User: The target is the phage head-tail adaptor from Butyricicoccus.

Target sequence: MRFVDLTLVSKPNTEGKLDADGYPIPDETSTEVYAEMGEVKRLEFYEALRAGTRLSCVFRVRVPDYAGQTIVELDNKRYKVERAYSKDGEWMELNCSELPTAKGGVTDAKS

Starting binder: SNFTEAEYALIDYILDQLEEIYEELGVYSPVSYDNFMYMAELLKQGYSKEEAREITREAIRAAQ

Structure prediction before any mutation:
């Protein structure tokens, strides 16, 4: 069991808006939350593989801390939230797939 | 719709190897789908299990 500070990323619609000094308003906002990092269970991995989903990790956050964000970040890596659900109303389980790394990453799509 | 017994065994083998590689390299990130597919593709191309493991290990090490 491993706990991390997970960054939840929101992309509000602020396109084209400027602040009072004429600077662009950021098109992303983020908040850090306490999260349990879990491994993907073998059964979940099999199901994802059959469905073609790139499931690679699970995070658990407190339900009040989650506002429906679809992107999360840990250690400068971004993940897409593929599914979010809660069995007990207290913890929200985020089943995540790894987003591609920046150019120059080892996982090269050329193969 | 379910994998065959042999397919489950192959999937489990790859996942076991990646978990070992991550532990050996001190990688604390979750085992990634991309690394799974990378090793799976090497095996599909005809690399031996030992060759595929070592190629994958080096690719993961270099990406850290």
């Amino acid at each position: 069991m491993r706990f991390v500070d997970l960054t939840l990323v929101s992309k509000p619609n602020t396109e084209g808006k400027l602040d009072a000094d004429g600077y662009p308003i950021p098109d992303e906002t983020s908040t850090e939350v306490y999260a349990e990092m879990g491994e993907v269970k073998r059964l979940e991995f099999y199901e994802a593989l059959r469905a073609g989903t790139r499931l690679s990790c699970v995070f658990r956050v407190r339900v009040p801390d989650y506002a429906g964000q679809t992107i999360v970040e840990l250690d400068n890596k971004r993940y897409k939230v593929e599914r979010a659900y809660s069995k007990d109303g207290e913890w929200m389980e985020l089943n995540c797939s790894e987003l591609p790394t920046a150019k120059g990453g080892v996982t090269d799509a050329k193969s | 719709s379910n994998f065959t017994e042999a397919e489950y065994a192959l999937i489990d083998y790859i996942l076991d190897q990646l978990e070992e590689i991550y532990e050996e390299l001190g990688v604390y990130s979750p085992v990634s789908y991309d690394n799974f597919m990378y090793m799976a593709e090497l095996l599909k191309q005809g690399y031996s299990k030992e060759e595929a493991r070592e190629i994958t290990r080096e690719a993961i090490r270099a990406a850290q």

All structures and outcomes here come from computer prediction, and none has been tested experimentally.

The first mutant of the binder is F3E+N35Q+A62V. F3 rests against target Y46, L49 and R50, while N35 and A62 have no lasting contact. Do these changes impair binding?

Expert: Yes, binding is predicted to be impaired, and the starting binder remains the template. The mutant has no reliable placement on the target. Glutamate is probably a poor substitute for an aromatic ring beside target Y46 and L49, though the other changes may contribute.

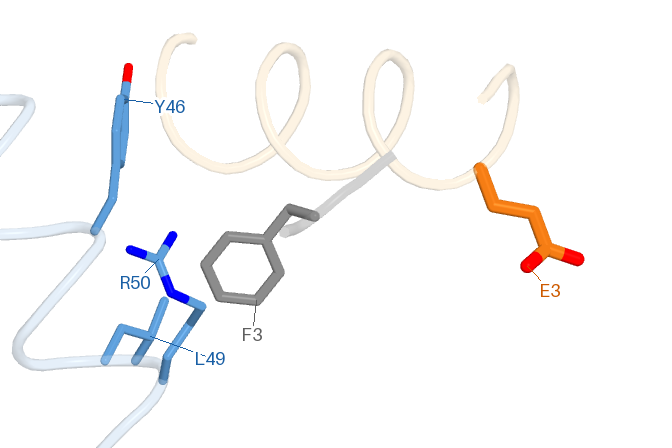
F3E near target Y46, L49 and R50, overlaid on the template's pose, with the old side chain gray, the new one orange and target residues blue. The close-ups each come from a single predicted structure, whose polar contacts are dashed; the discussion ignores those that don't recur across predictions.

User: Besides F3, F3M+L15F+D34N changes L15, which lies against target R42 and F45, and D34, which forms a salt bridge with target R54 near E98. What happens to binding?

Expert: It is predicted to fall sharply, with no dependable pose. Two hydrophobic contacts are reshaped and a charge pair is removed at once, so the cause cannot be singled out.

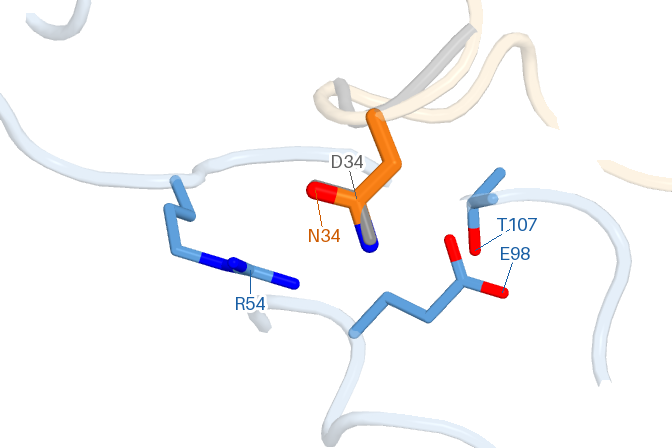
D34N overlaid on the template's pose, with target R54, E98 and T107.

User: Binder I11 sits against target F45, Y46 and L49, next to F3's patch. Does F3I+I11V improve binding?

Expert: No, predicted binding is worse, and the binder's position becomes uncertain. Both side chains stay hydrophobic but shrink, which may leave this face of the target helix poorly covered.

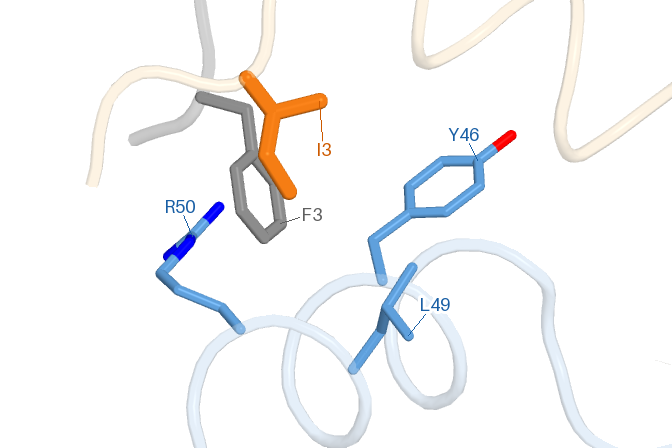
F3I with target Y46, L49 and R50.

User: Binder D12 has a salt bridge to target R42 and a hydrogen bond to Y46. Binder Y28, in a loop, has a backbone hydrogen bond with target R2. Does D12N+Y28E impair binding?

Expert: No, predicted binding is left intact, and the template stays. N12 hydrogen-bonds to target R42 and Y46, while E28 only grazes target R2. In this pose, a neutral amide seems able to stand in for the aspartate.

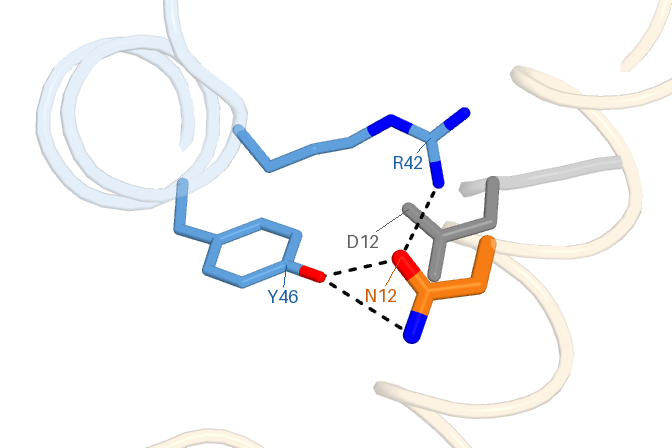
D12N with target R42 and Y46.

User: Binder D16 also pairs with target R42, and binder S29 just brushes target R2. What happens in the D16W+S29W mutant?

Expert: Predicted binding goes down, and no clear pose emerges. Tryptophan cannot replace the charge pairing with arginine, and a bulky ring may also crowd the loop at position 29.

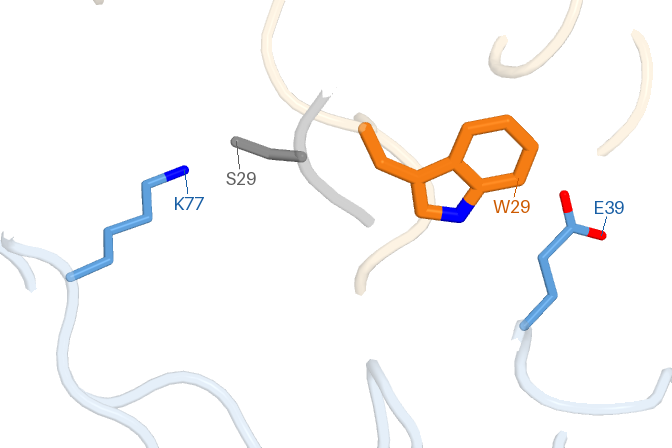
S29W overlaid on the template's pose, with target E39 and K77.

User: I11V+D34F alters the binder's contact with target F45, Y46 and L49 and its salt bridge to target R54. Does it improve binding?

Expert: No, it is predicted to make binding worse, with no trustworthy placement. Valine offers less packing surface, and phenylalanine puts a nonpolar ring among charged residues. Either could be responsible.

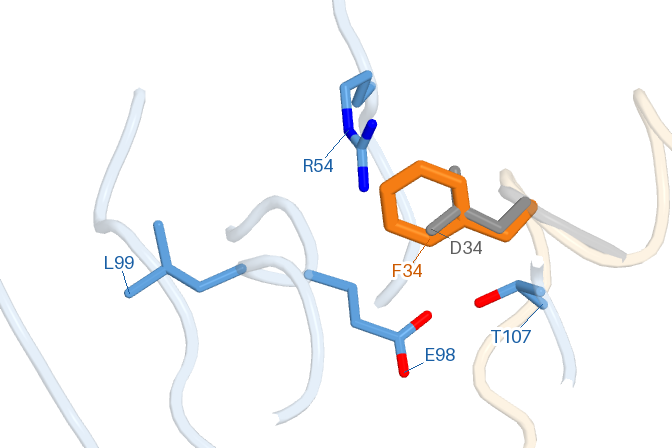
D34F overlaid on the template's pose, with target R54, E98, L99 and T107.

User: F3L+S29D changes the ring lying on target Y46, L49 and R50 and the serine near target R2. Does it impair binding?

Expert: Yes, modelled binding is weaker and the pose is unresolved. Leucine may not reproduce phenylalanine's broad, flat contact, although F3 has never been changed alone.

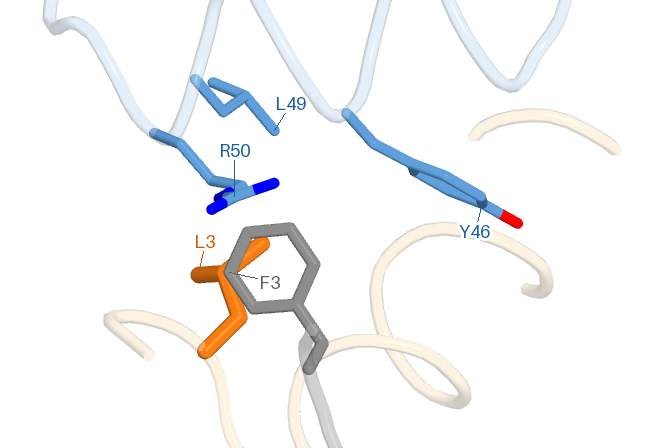
F3L with target Y46, L49 and R50.

User: D12N+Y28E+A59R revisits the binder residues bonded to target R42, Y46 and R2. A59, in the binder's third helix, only skims target V106. What happens to binding?

Expert: It is expected to stay put, so the template is unchanged. N12 keeps both hydrogen bonds and leans on target Y46, E28 grazes target R2, and binder Y33 gains a backbone hydrogen bond with target S56. R59 finds no lasting partner. Since D12N+Y28E fares similarly, A59R appears to add little.

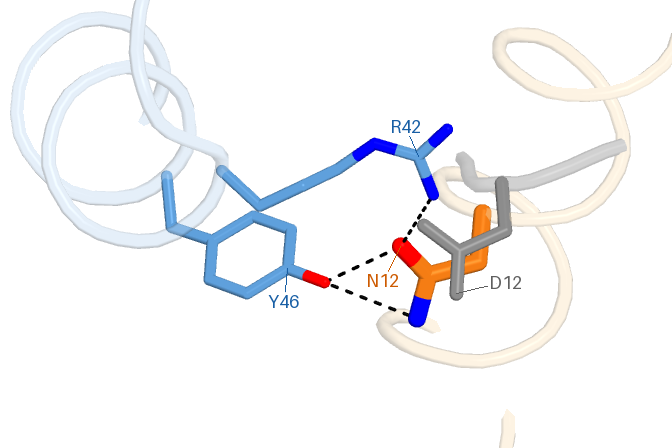
D12N beside target R42 and Y46.

User: Y28E+Y33F changes the loop residue bonded to target R2 and a tyrosine in the binder's second helix that lies against target L49 and R54. Does it improve binding?

Expert: Yes, predicted binding improves, and this mutant becomes the template. E28 retains the backbone hydrogen bond with target R2, while F33 contacts target F45 as well as L49 and R54. Losing the hydroxyl may let the ring settle into this hydrophobic patch. Y28E also appears in neutral mutants, which points toward Y33F without isolating it.

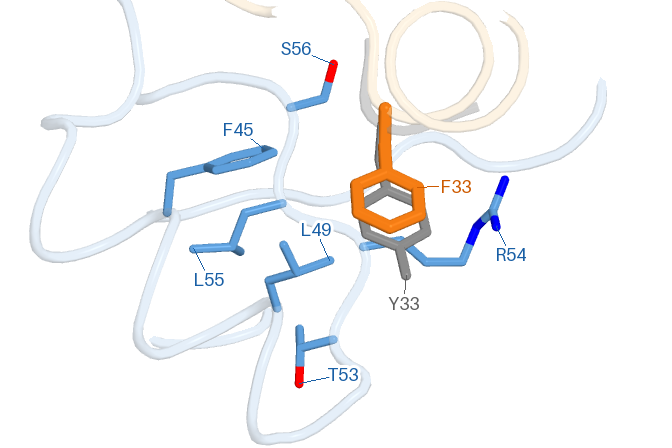
Y33F with target F45, L49, T53, R54, L55 and S56.

User: Binder F36 lies on target F45 and L49, while binder M37 and A59 have no persistent contact in this template. Does F36Y+M37Q+A59R impair binding?

Expert: No, it is predicted to improve binding and becomes the new template. Y36 keeps the same partners, Q37 lightly touches target L49, and R59 stays free. The binder shifts, and its E19 no longer sits close to the like-charged target E39. Relief of that repulsion may help, but no single change can take the credit.

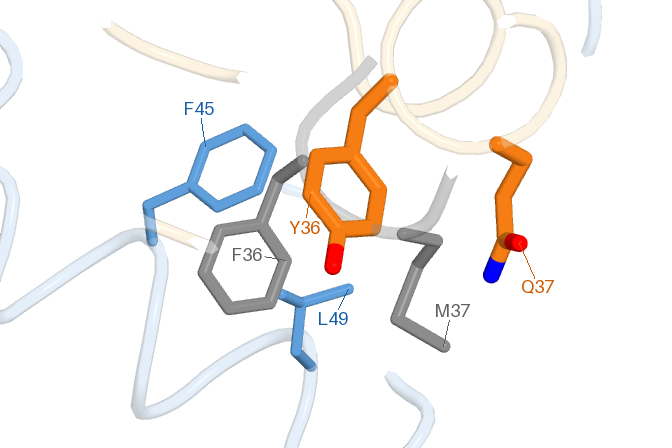
F36Y and M37Q with target F45 and L49.

User: In this pose, binder F3 contacts target L49 and R50, binder Y8 contacts target Y46, and binder V27 contacts target D75. What happens with F3I+Y8F+V27E?

Expert: Predicted binding drops steeply, with no reliable pose. The mutant loses a ring at position 3 and a hydroxyl at 8, and E27 could be repelled by target D75. Their separate effects are unknown.

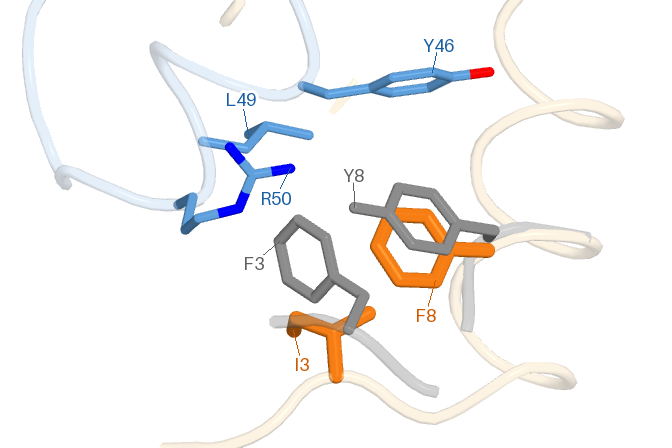
F3I and Y8F overlaid on the template's pose, with target Y46, L49 and R50.

User: Binder Y8 and D12 both meet target Y46, and D12 also pairs with target R42. Does Y8K+D12P improve binding?

Expert: No, predicted binding is much worse, and the binder has no settled position. Proline probably disrupts the first helix as well as removing the salt bridge, while lysine brings positive charge toward target R42 and R50.

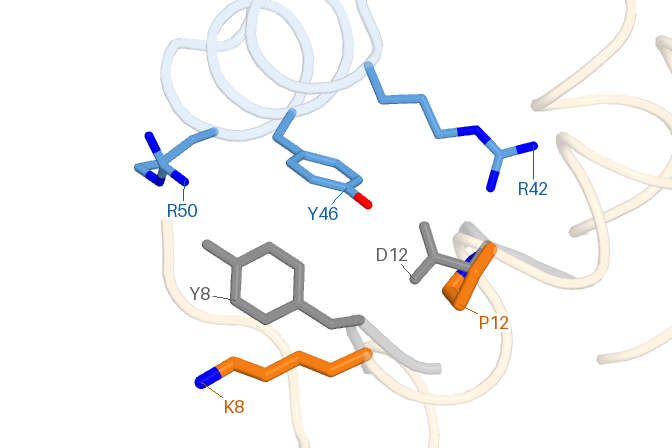
D12P and Y8K overlaid on the template's pose, with target R42, Y46 and R50.

User: Binder D34 now has a salt bridge to target K77 and hydrogen bonds to T101, and lies near E98. D12 still holds target R42 and Y46. Does D12Y+D34M impair binding?

Expert: Yes, severely in the prediction, which yields no dependable pose. Larger, uncharged side chains replace both aspartates, likely undoing polar links at two separate sites.

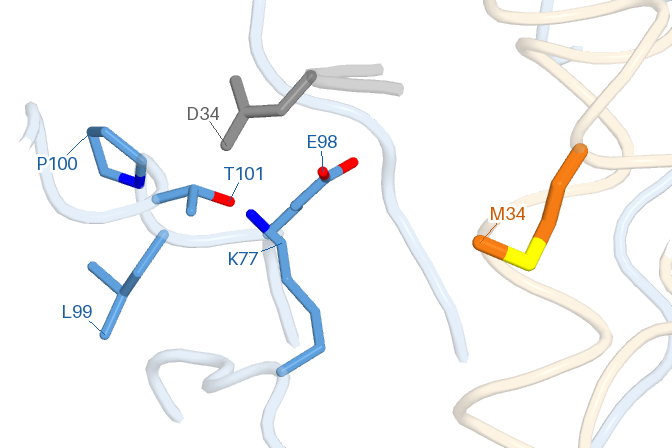
D34M overlaid on the template's pose, with target K77, E98, L99, P100 and T101.

User: F3L+Y36F changes the binder rings on target L49 and R50 and on target F45 and L49, respectively. What happens to binding?

Expert: It is predicted to fall a long way, leaving the pose uncertain. Earlier templates work with F36, so suspicion falls on F3L, which also appears in another weaker mutant. The hydroxyl of Y36 could still matter in the shifted pose.

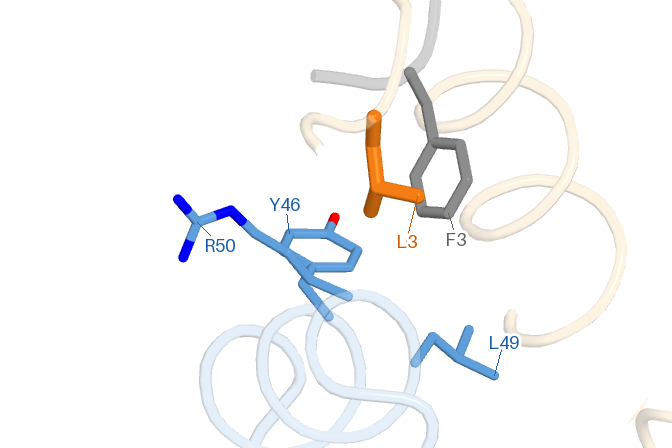
F3L beside target Y46, L49 and R50.

User: Binder P30 nestles against target M37 and V40, and the binder's terminal Q64 has a backbone hydrogen bond with target N76. Does P30V+Q64D improve binding?

Expert: No, computed binding is far worse, with no clear placement. Proline may hold the loop in a shape that fits this hydrophobic spot. Aspartate at 64 also adds negative charge near target D75, another possible cost.

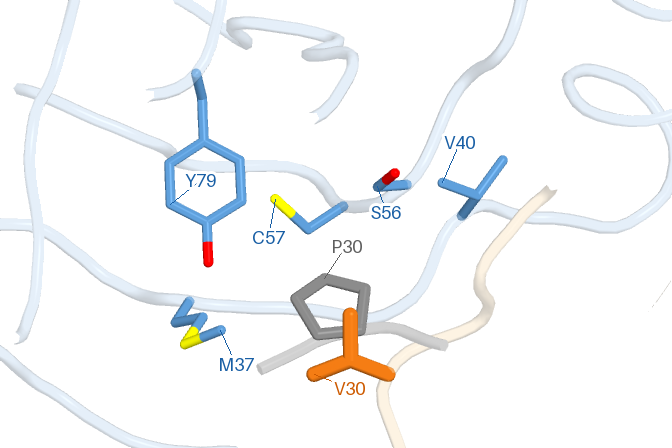
P30V with target M37, V40, S56, C57 and Y79.

User: D12N+E41S changes the partner of target R42 and Y46, along with a second-helix glutamate that has no stable target contact. Does it impair binding?

Expert: Yes, predicted binding is greatly impaired. The pose shifts, yet N12 hydrogen-bonds to both target residues and rests on Y46, and S41 stays out of contact. These contacts do not explain the loss. D12N is tolerated earlier alongside Y28E, so either the newer template needs the charge or E41S acts indirectly.

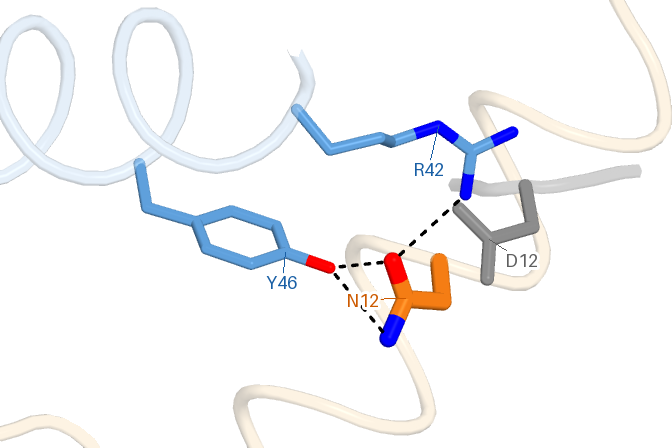
D12N shown with target R42 and Y46.

User: Binder N2 brushes target R50, binder V31 brushes target F45 and L55, and binder Q64 has its backbone bond with target N76. What happens with N2D+V31S+Q64A?

Expert: Predicted binding goes down a great deal, and the binder moves. D2 still grazes target R50, S31 grazes target S56 instead, and A64 loses contact. Losing the N76 bond or valine's hydrophobic surface may contribute, though such light contacts hardly account for so large a drop.

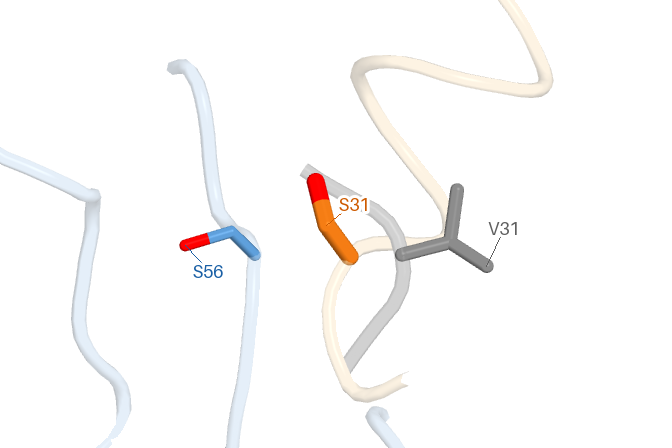
V31S with target S56.

User: Neither binder N35, in the second helix, nor R59, in the third, has a lasting target contact. Does N35D+R59L improve binding?

Expert: Yes, predicted binding improves, making this the template. D35 lightly touches target K77, and L59 remains free. Elsewhere, binder S1 gains a backbone hydrogen bond with target R50, and binder S29 a hydrogen bond to target K77. A more negative binder may suit these basic residues, but the two changes are not separated.

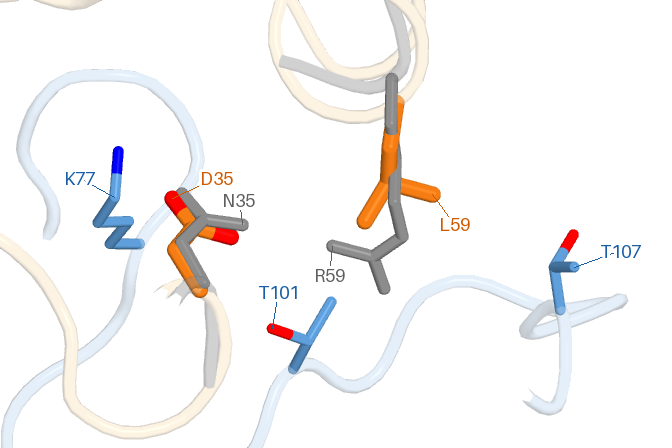
R59L and N35D with target K77, T101 and T107.

User: Which design is best overall?

Expert: That last template, which carries Y28E+Y33F+N35D+F36Y+M37Q+A59L relative to the start. Its predicted binding is far better, and its interface is modelled with confidence.

Final binder: SNFTEAEYALIDYILDQLEEIYEELGVESPVSFDDYQYMAELLKQGYSKEEAREITRELIRAAQ

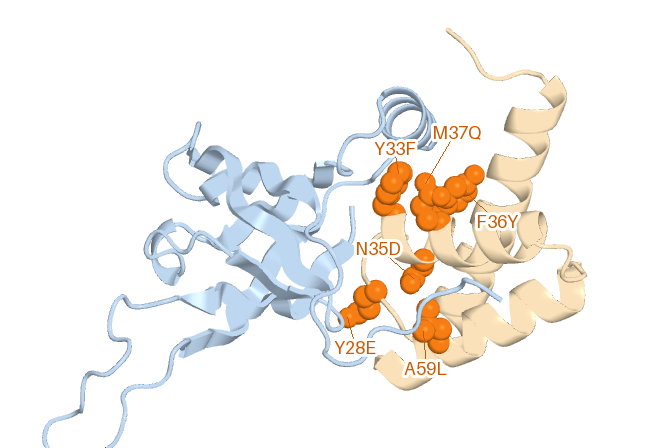
The final complex, with the target pale blue, the binder pale orange and side chains that differ from the start as orange spheres.

User: What does this target want from a binder?

Expert: The predictions favor hydrophobic cover for the target helix bearing F45, Y46 and L49. The binder supplies rings at F3, Y8, F33 and Y36 and aliphatic side chains at I11 and L15. Beside that patch, they favor acidic D12, D16 and E19 around target R42.

The binder's loop forms another contact area, with P30 on target M37 and V40, V27 and E28 along target D75, and the small, polar S29 bonded to target K77. Binder D34 hydrogen-bonds to target T101, and the binder's C-terminus to target N76. Positions 35, 37 and 59 have little direct contact and vary among the improved designs.

The predictions argue against replacing F3, shrinking I11, putting proline in the first helix, or exchanging the interface aspartates for bulky, uncharged residues. Even asparagine at 12 is tolerated only in some settings, and mutants that alter P30 or Q64 fare poorly. Because every mutant combines changes, these preferences for individual positions remain inferences.